# Editing a nanobody against a cytochrome C biogenesis protein

A lone tryptophan marks the binding site on this cytochrome C biogenesis protein from Betaproteobacteria. It sits on a strand, near a loop carrying histidine, proline, tyrosine and glutamine.

The target sequence: MNKLLMVMTTFPDAAKAQVAAEGIVAQRLGACVKQLAPCTSIYRWESNVESTQEVPLLIATSAACYAALEQYILTQHPYQVPEIVAWPLERALPAYADWVIQEAGGVSNV

The starting binder, a nanobody (VHH): AVQLQASGGGFVQPGGSLRLSCAASGFSISTYNMGWFRQAPGKEREFVSAISKDGVRTYYADSVKGRFTISRDNSKNTVYLQMNSLRAEDTATYYCAASRGRRLDVEEDYEYWGQGTQVTVSS

Modelled complex:
């Protein structure tokens, strides 16, 4: 049984986020991508505290797809250091989990 | 004085190749992201490509992906743009620029700019 992951990344605007989200699903690198409402990100960069608007994506995928998903996001992401993080889904409805494994079929479990 | 000197432009037929160079003086590119922008007559300047200061990340406009390759040589304080499979729509003045911002494709984040080199793609 493949493990499920939730992957988060943030884009500088909704247009770029949407292009990435559509590509992720089209290439079967994730089963579902939620494009969230814009958030305010506060962080330190080059010794300055910055406050910017960003658009988060939440991506349901399999552990098997993660490496390919990460590489795809990197080709779409305009940041020097993009935020790309993942956490395992400890529990999931079995039918949902089966669907995610089916739709995120980039790399087999062999 | 800080200067970025772009060179390598010229006339080329469709399908041809050119390699642009951008030599920096007055600062070290090792702490900067480096980028290429272009402007055709009567159009706004647009992003072409960027490479992060550590060389790990490269980022390309969709219109040039697969045809253009950006690289850097910090020992020569120079950034390059290899342009293959050139098309008429690639005709423009190409500018190199340097940024310390985290957004690679935002021209407002670029603090030093070269004067540009002309690329003309025509049969």
């Amino acid at each position: 049984m493949n493990k499920l992951l939730m992957v988060m990344t943030t884009f500088p605007d909704a247009a770029k986020a949407q292009v990435a989200a559509e590509g992720i699903v089209a290439q079967r690198l994730g089963a579902c991508v939620k494009q969230l409402a814009p958030c305010t990100s506060i962080y330190r960069w080059e010794s300055n505290v910055e406050s910017t608007q960003e658009v988060p994506l939440l991506i349901a995928t399999s552990a098997a797809c993660y490496a390919a998903l990460e590489q795809y996001i990197l080709t779409q992401h305009p940041y020097q250091v993009p935020e790309i993080v993942a956490w395992p889904l400890e529990r999931a409805l079995p039918a949902y989990a089966d669907w995610v494994i089916q739709e995120a079929g980039g790399v087999s479990n062999v | 004085a800080v200067q970025l000197q772009a060179s390598g432009g010229g006339f080329v037929q469709p399908g041809g190749s050119l390699r642009l160079s951008c030599a920096a003086s007055g600062f070290s590119i090792s702490t900067y992201n480096m980028g290429w922008f272009r402007q055709a007559p009567g159009k706004e300047r647009e992003f072409v490509s960027a490479i992060s200061k550590d060389g790990v990340r490269t980022y390309y406009a969709d219109s040039v992906k697969g045809r253009f390759t950006i690289s850097r040589d910090n020992s020569k304080n120079t950034v390059y743009l290899q342009m293959n499979s050139l098309r008429a729509e690639d005709t423009a003045t190409y500018y190199c620029a340097a940024s310390r911002g985290r957004r690679l494709d935002v021209e407002e984040d670029y603090e030093y700019w070269g004067q540009g080199t002309q690329v003309t793609v025509s049969s």

All structures and outcomes here come from computation, with no affinity measured. Numbering runs sequentially along each chain rather than following an antibody scheme.

The nanobody approaches mainly through its variable loops. CDR1 meets target Q80, CDR2 lies along target L74 to P82 and reaches E46, and CDR3 spans the target's P78 to Q80 loop and the strand bearing W45. Each round edits the working design, meaning the best nanobody so far.

## Round 1: N33A and D105T

Binder N33 in CDR1 hydrogen-bonds to target Q80, and binder D105 in CDR3 forms a salt bridge with target K16. Which better describes the N33A, D105T variant: a stronger predicted binder than the starting design, or a weaker one?

A weaker one, so the starting design stays. A33 rests against target Q80 and T105 against target P78. The backbones of binder K53 and G101 gain hydrogen bonds to Q80, but apparently cannot make up for the lost side-chain bonds.

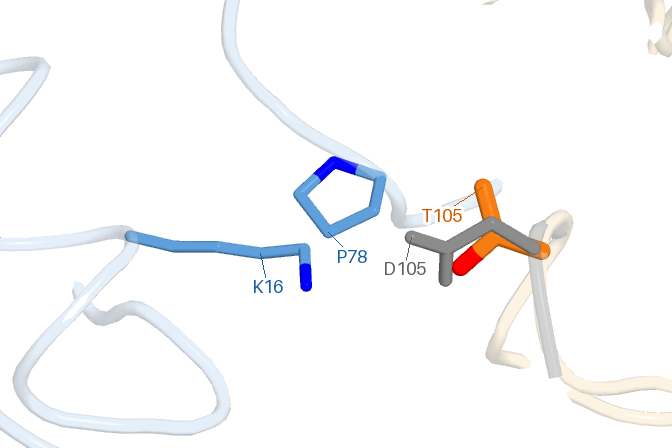
D105T beside target K16 and P78, with the old side chain gray, the new one orange and target residues blue. Dashes in these pictures mark polar contacts in a single prediction; the description keeps to bonds found in a majority of the models.

## Round 2: Y59L and R102K

Binder Y59 in CDR2 lies against target H77 and P78. Binder R102 in CDR3 nestles among target Y43, W45 and Y79, hydrogen-bonds to Y43, pairs with E54 and bonds backbone to backbone with Q80. Could you say whether Y59L with R102K is favorable for binding?

No, it is predicted to be unfavorable and is dropped. K102 keeps the arginine's contacts, while L59 touches only target P78. Losing H77 may matter, as may losing arginine's flat guanidinium group, which suits aromatic surroundings.

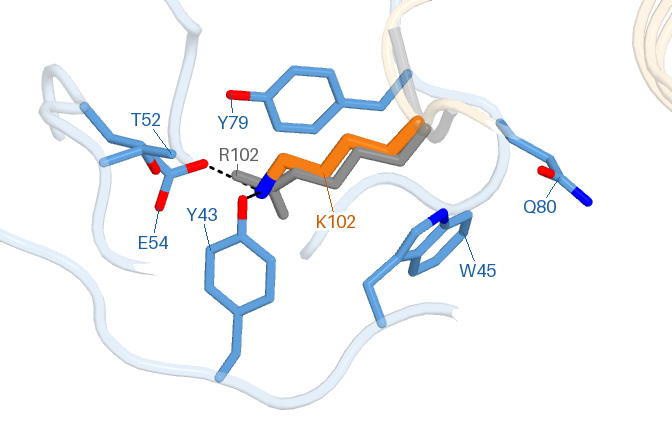
R102K among target Y43, W45, E54 and Y79.

## Round 3: S52D and L104Q

Binder S52 in CDR2 just grazes target Q80. Binder L104 in CDR3 covers target P78, Y79 and Q80 and shares a backbone hydrogen bond with P78. What is the verdict on S52D with L104Q: tighter, looser or the same binding?

Much looser, by prediction, and neither edit is kept. Q104 holds the backbone bond but loses the packing. D52 presses against target Q80, and binder Y59 shifts from target H77 to Y79. A polar amide may cover this patch poorly, though the new charge at 52 could also hurt.

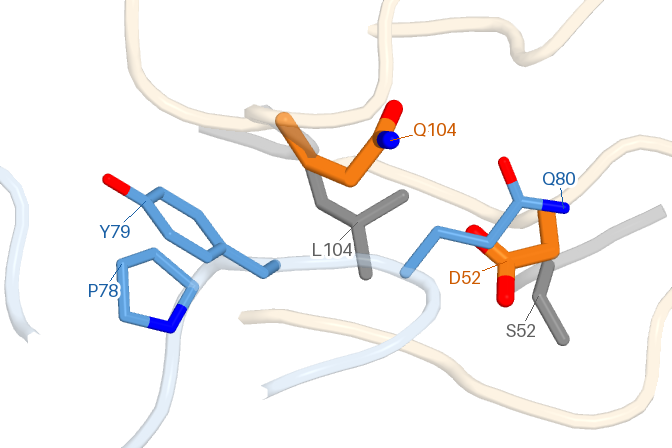
L104Q and S52D beside target P78, Y79 and Q80.

## Round 4: N33Q and R57Y

Binder N33 bonds to target Q80. Binder R57 in CDR2 hydrogen-bonds to the target backbone at L74, H77 and Y79 and leans on L74 and P82. Does N33Q with R57Y compromise recognition of the target?

Yes, predicted recognition is severely compromised, and the edits are discarded. No reliable binding arrangement emerges. Tyrosine probably cannot reproduce arginine's fan of hydrogen bonds, and the longer amide at 33 may also fit badly.

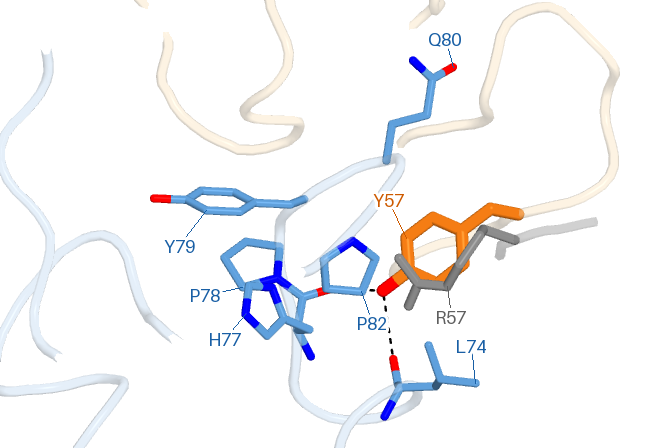
R57Y near target L74, H77, Y79 and P82.

## Round 5: R57I and L104F

Binder R57 grips the target backbone where a helix gives way to the loop, and binder L104 covers target P78 to Q80. Does the R57I, L104F variant enhance binding?

No, it greatly reduces predicted binding and is set aside. The nanobody cannot be placed with confidence. Isoleucine's side chain donates no hydrogen bonds and phenylalanine adds bulk, so either could contribute.

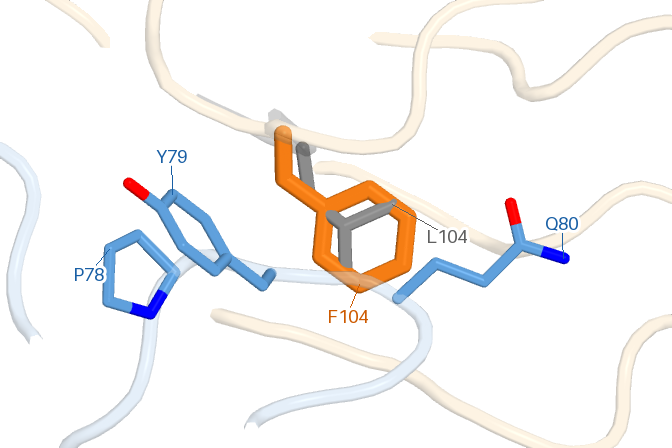
L104F beside target P78, Y79 and Q80.

## Round 6: D54N and R57K

In CDR2, binder D54 has no lasting target contact, while binder R57 bonds to the backbone of target L74, H77 and Y79. Is the D54N, R57K variant better, worse or the same as the working design for binding?

Better, by prediction, and it becomes the working design. K57 bonds to the backbone of target L74 and H77 and still leans on L74 and P82. N54 makes no steady contact, and the backbone of binder G101 gains a bond to target Q80. Lysine likely suits this spot because it remains a positive donor facing backbone carbonyls, but removing the charge at 54 may share the credit.

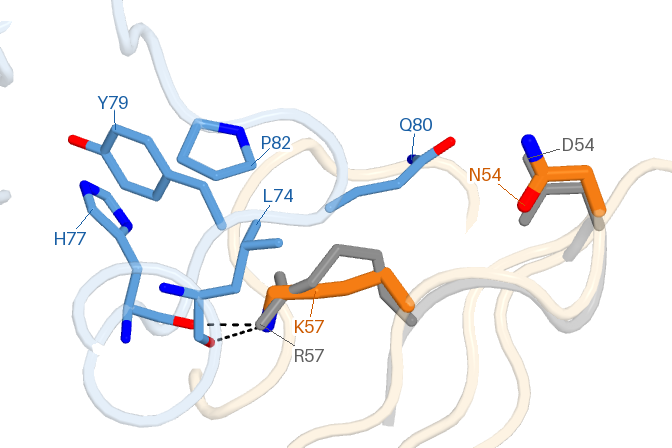
R57K and D54N with target L74, H77, Y79, Q80 and P82.

## Round 7: N33M and L104F

Binder N33 now both touches and hydrogen-bonds to target Q80, and binder L104 still covers target P78 to Q80. Is the N33M, L104F variant a stronger binder than the working design, or a weaker one?

A far weaker one, as modelled, so it is dropped. Its placement on the target is uncertain. Both side chains grow near target Q80, which suggests crowding.

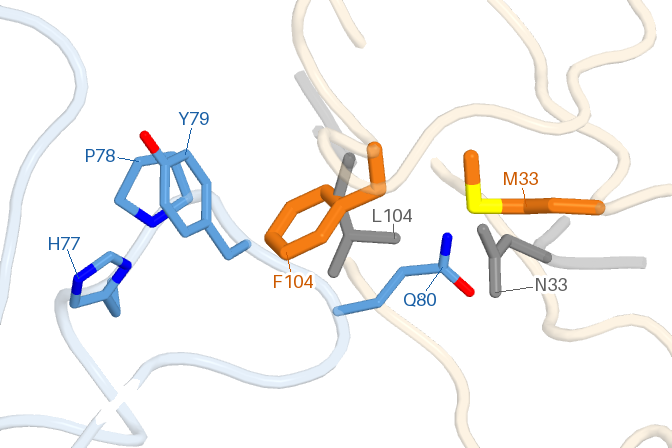
L104F and N33M around target H77, P78, Y79 and Q80.

## Round 8: G101Y and D105S

In CDR3, binder G101 bonds through its backbone to target Q80, and binder D105 pairs with target K16. Would you call G101Y with D105S favorable for binding?

No, the prediction is strongly unfavorable, and the working design stands. No dependable complex forms in the model. Tyrosine may lack room or disturb a bend that glycine allows, and serine cannot form a salt bridge.

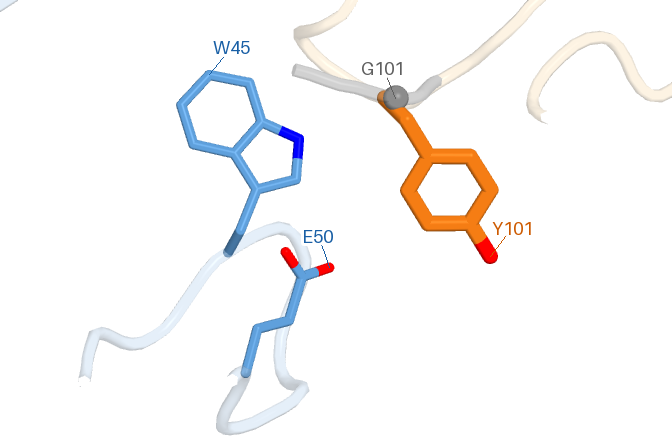
G101Y laid onto the earlier design's pose, near target W45 and E50.

## Round 9: N33S and R103S

Binder N33 touches and bonds to target Q80, while binder R103 in CDR3 rests on target Y79. Do N33S and R103S give tighter, looser or the same binding?

Tighter, by prediction, and both edits join the working design. S33 keeps the hydrogen bond to target Q80, and S103 still touches target Y79. The contacts do not explain the gain, though small side chains may do the same work with less crowding.

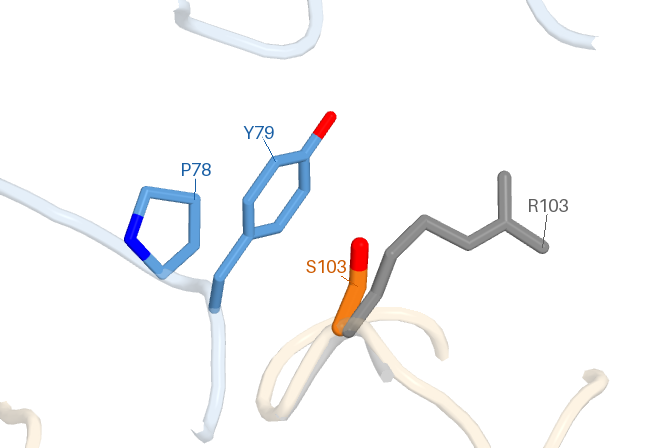
R103S beside target P78 and Y79.

## Round 10: K53V and Y59R

In CDR2, binder K53 forms a salt bridge with target E46, and binder Y59 now lies along target Q76, H77 and P78. Does K53V with Y59R compromise recognition?

Yes, modelled recognition suffers greatly, and the pair is rejected. V53 bonds through its backbone to target Q80, while R59 touches target H77 and P78 and bonds to the backbone of T75. Elsewhere, binder K65, S103 and D105 lose their contacts with target T75, Y79 and K16, respectively. The new bonds probably cannot repay these losses and the broken bridge to E46.

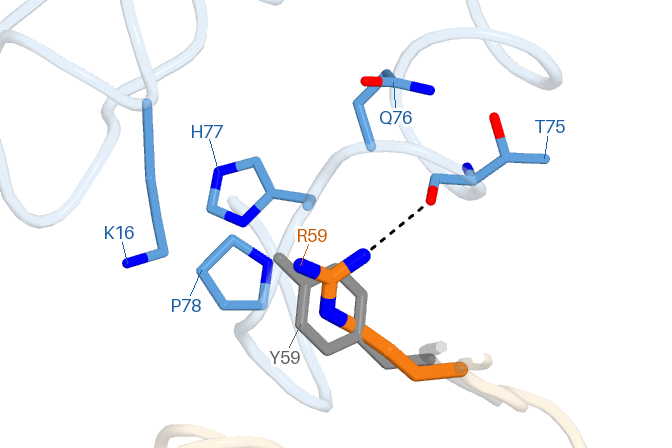
Y59R with target K16, T75, Q76, H77 and P78.

## Round 11: G101Y and S103P

The backbone of binder G101 bonds to target Q80, and binder S103 touches target Y79. Does the G101Y, S103P variant enhance binding?

No, predicted binding falls sharply, and the edits are left behind. As with the earlier G101Y variant, no convincing placement appears. That casts suspicion on the tyrosine, but proline also restricts the backbone and could distort CDR3.

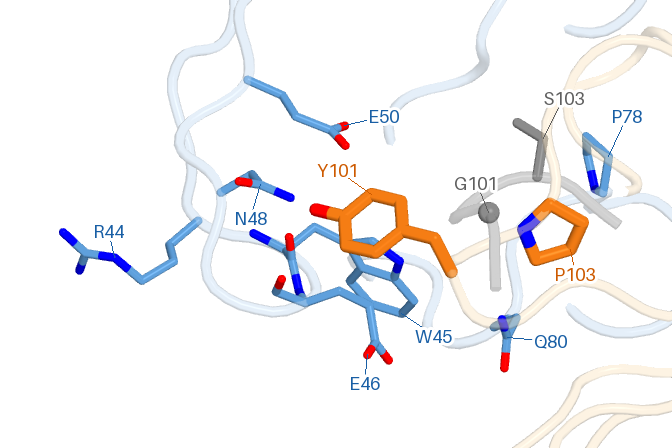
G101Y and S103P laid onto the earlier design's pose, near target W45, E46, P78 and Q80.

## Round 12: V56G and L104F

Binder V56 in CDR2 makes no steady target contact. Binder L104 lies against target Y79 and Q80 and shares a backbone bond with P78. Is the V56G, L104F variant better, worse or the same for binding?

Worse, by prediction, so it is not kept. F104 retains leucine's contacts, so the ring can be accommodated in this model. G56 stays off the target, while binder S52 and K57 lose their packing against target Q80. A more flexible CDR2 or the larger ring could cause that shift.

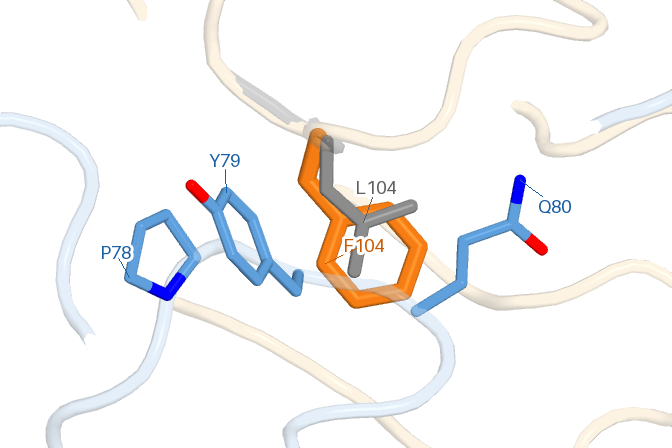
L104F against target P78, Y79 and Q80.

## Round 13: R100S and S103F

In CDR3, binder R100 bonds through its backbone to target W45, and binder S103 touches target Y79. Which describes the R100S, S103F variant: a stronger binder or a weaker one?

A much weaker one, as computed, and it is discarded. S100 keeps the backbone bond, and F103 touches target T52 as well as Y79. These contacts leave the loss unexplained, and show that touching more of the target need not improve a design.

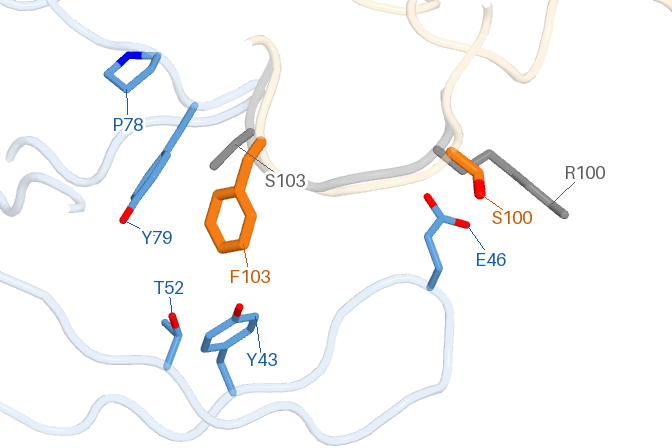
S103F and R100S with target Y43, E46, T52 and Y79.

## Round 14: Y59H and R102V

Binder Y59 lies along target Q76 to P78. Binder R102 sits among target Y43, W45 and Y79 and pairs with E54. Is Y59H with R102V favorable for binding?

No, it is expected to be highly unfavorable and is dropped. The modelled complex is too uncertain to read. Valine lacks the reach and charge to pair with target E54, a likely cost, and histidine offers a smaller ring at 59.

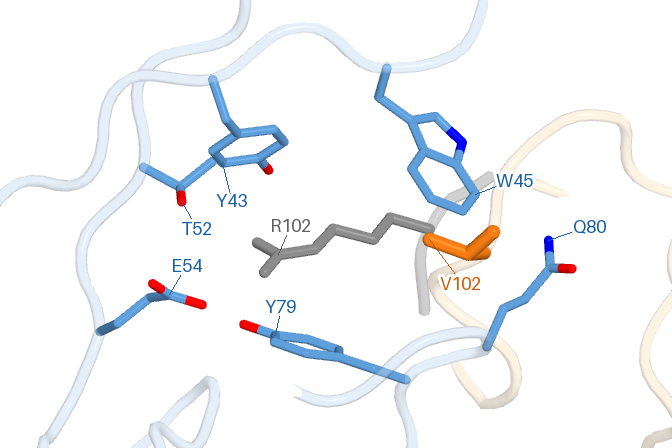
R102V laid onto the earlier design's pose, among target Y43, W45, E54 and Y79.

## Round 15: S33G and R102Y

Binder S33 hydrogen-bonds to target Q80, and binder R102 links the target's aromatic cluster with E54. Does S33G with R102Y compromise recognition?

Yes, severely in the prediction, so neither edit survives. No trustworthy arrangement is found. An aromatic ring without a positive charge may be insufficient at 102, although glycine also removes the hydroxyl at 33.

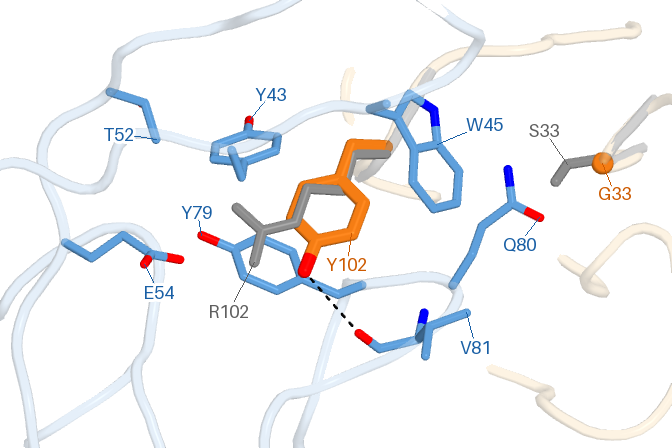
R102Y and S33G with target Y43, W45, E54, Y79 and Q80.

## Round 16: R100Y and R102N

The backbone of binder R100 bonds to target W45, while binder R102 lies against that same tryptophan and pairs with target E54. Does the R100Y, R102N variant enhance binding?

No, it greatly reduces expected binding, and the working design is unchanged. The nanobody finds no well-defined position. Short, neutral asparagine probably cannot replace arginine, and tyrosine at 100 may add to the damage.

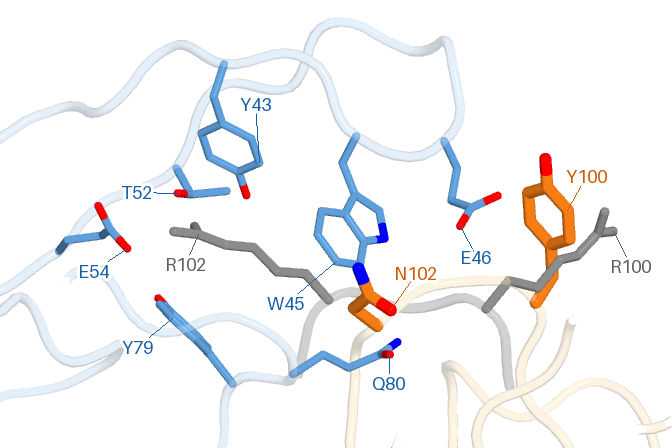
R102N and R100Y laid onto the earlier design's pose, near target Y43, W45, E46 and E54.

## Round 17: K57W and T58V

Binder K57 now touches target L74, Q80 and P82 and bonds to the backbone of H77 and Y79. Its CDR2 neighbor T58 has no lasting target contact. Is the K57W, T58V variant better, worse or the same for binding?

Far worse, by prediction, and it is rejected. Its binding geometry is unresolved. Bulky tryptophan likely cannot reach the carbonyls as lysine does, in keeping with the tyrosine and isoleucine variants, though T58V may contribute.

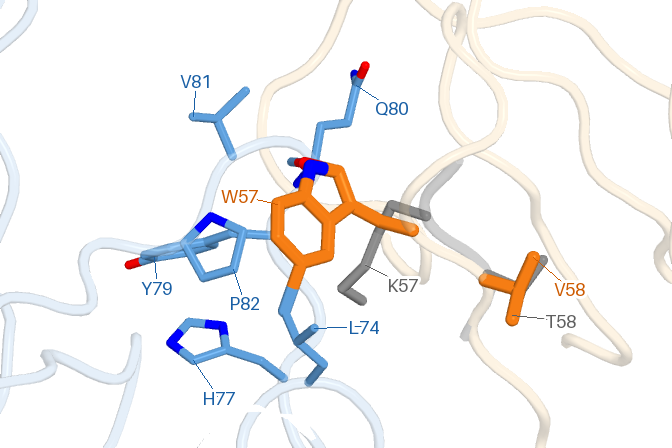
K57W and T58V near target L74, H77, Y79, Q80 and P82.

## The final design and what the target wants

The best design comes from round 9 and carries N33S, D54N, R57K and R103S. It is predicted to bind far better than the start, with a confidently modelled interface.

Its sequence: AVQLQASGGGFVQPGGSLRLSCAASGFSISTYSMGWFRQAPGKEREFVSAISKNGVKTYYADSVKGRFTISRDNSKNTVYLQMNSLRAEDTATYYCAASRGRSLDVEEDYEYWGQGTQVTVSS

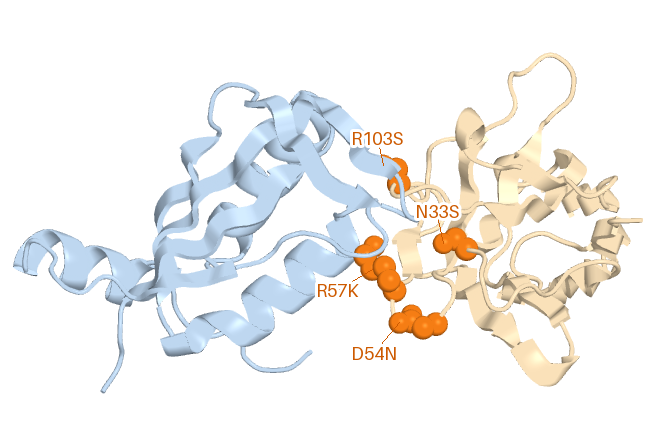
The final complex, with the target pale blue, the binder pale orange and side chains that differ from the start as orange spheres.

Because the edits come in pairs, preferences at single positions are inferences. In CDR3, the predictions favor arginine at binder 102, where a long, flat-tipped cation meets target Y43, W45, Y79 and E54. Around it they favor glycine at 101, a small serine at 103 and leucine at 104, in a stretch whose backbone bonds to target P78 and Q80. Arginine is best retained at 100, though its contacts do not say why.

In CDR2, they favor a slender positive donor at binder 57, lysine in the best design, facing the target loop's backbone, and tyrosine at 59 against target Q76 to P78. In CDR1, a small polar residue at 33 suits target Q80. The favored designs also keep salt bridges from binder K53 to target E46 and from binder D105 to target K16.

The predictions argue against aromatic or branched hydrophobic residues at binder 57, longer side chains at 33, rings at 101 or 103, replacing R102 or L104, and giving up the salt bridges. They favor modest edits that preserve the polar contacts without adding bulk.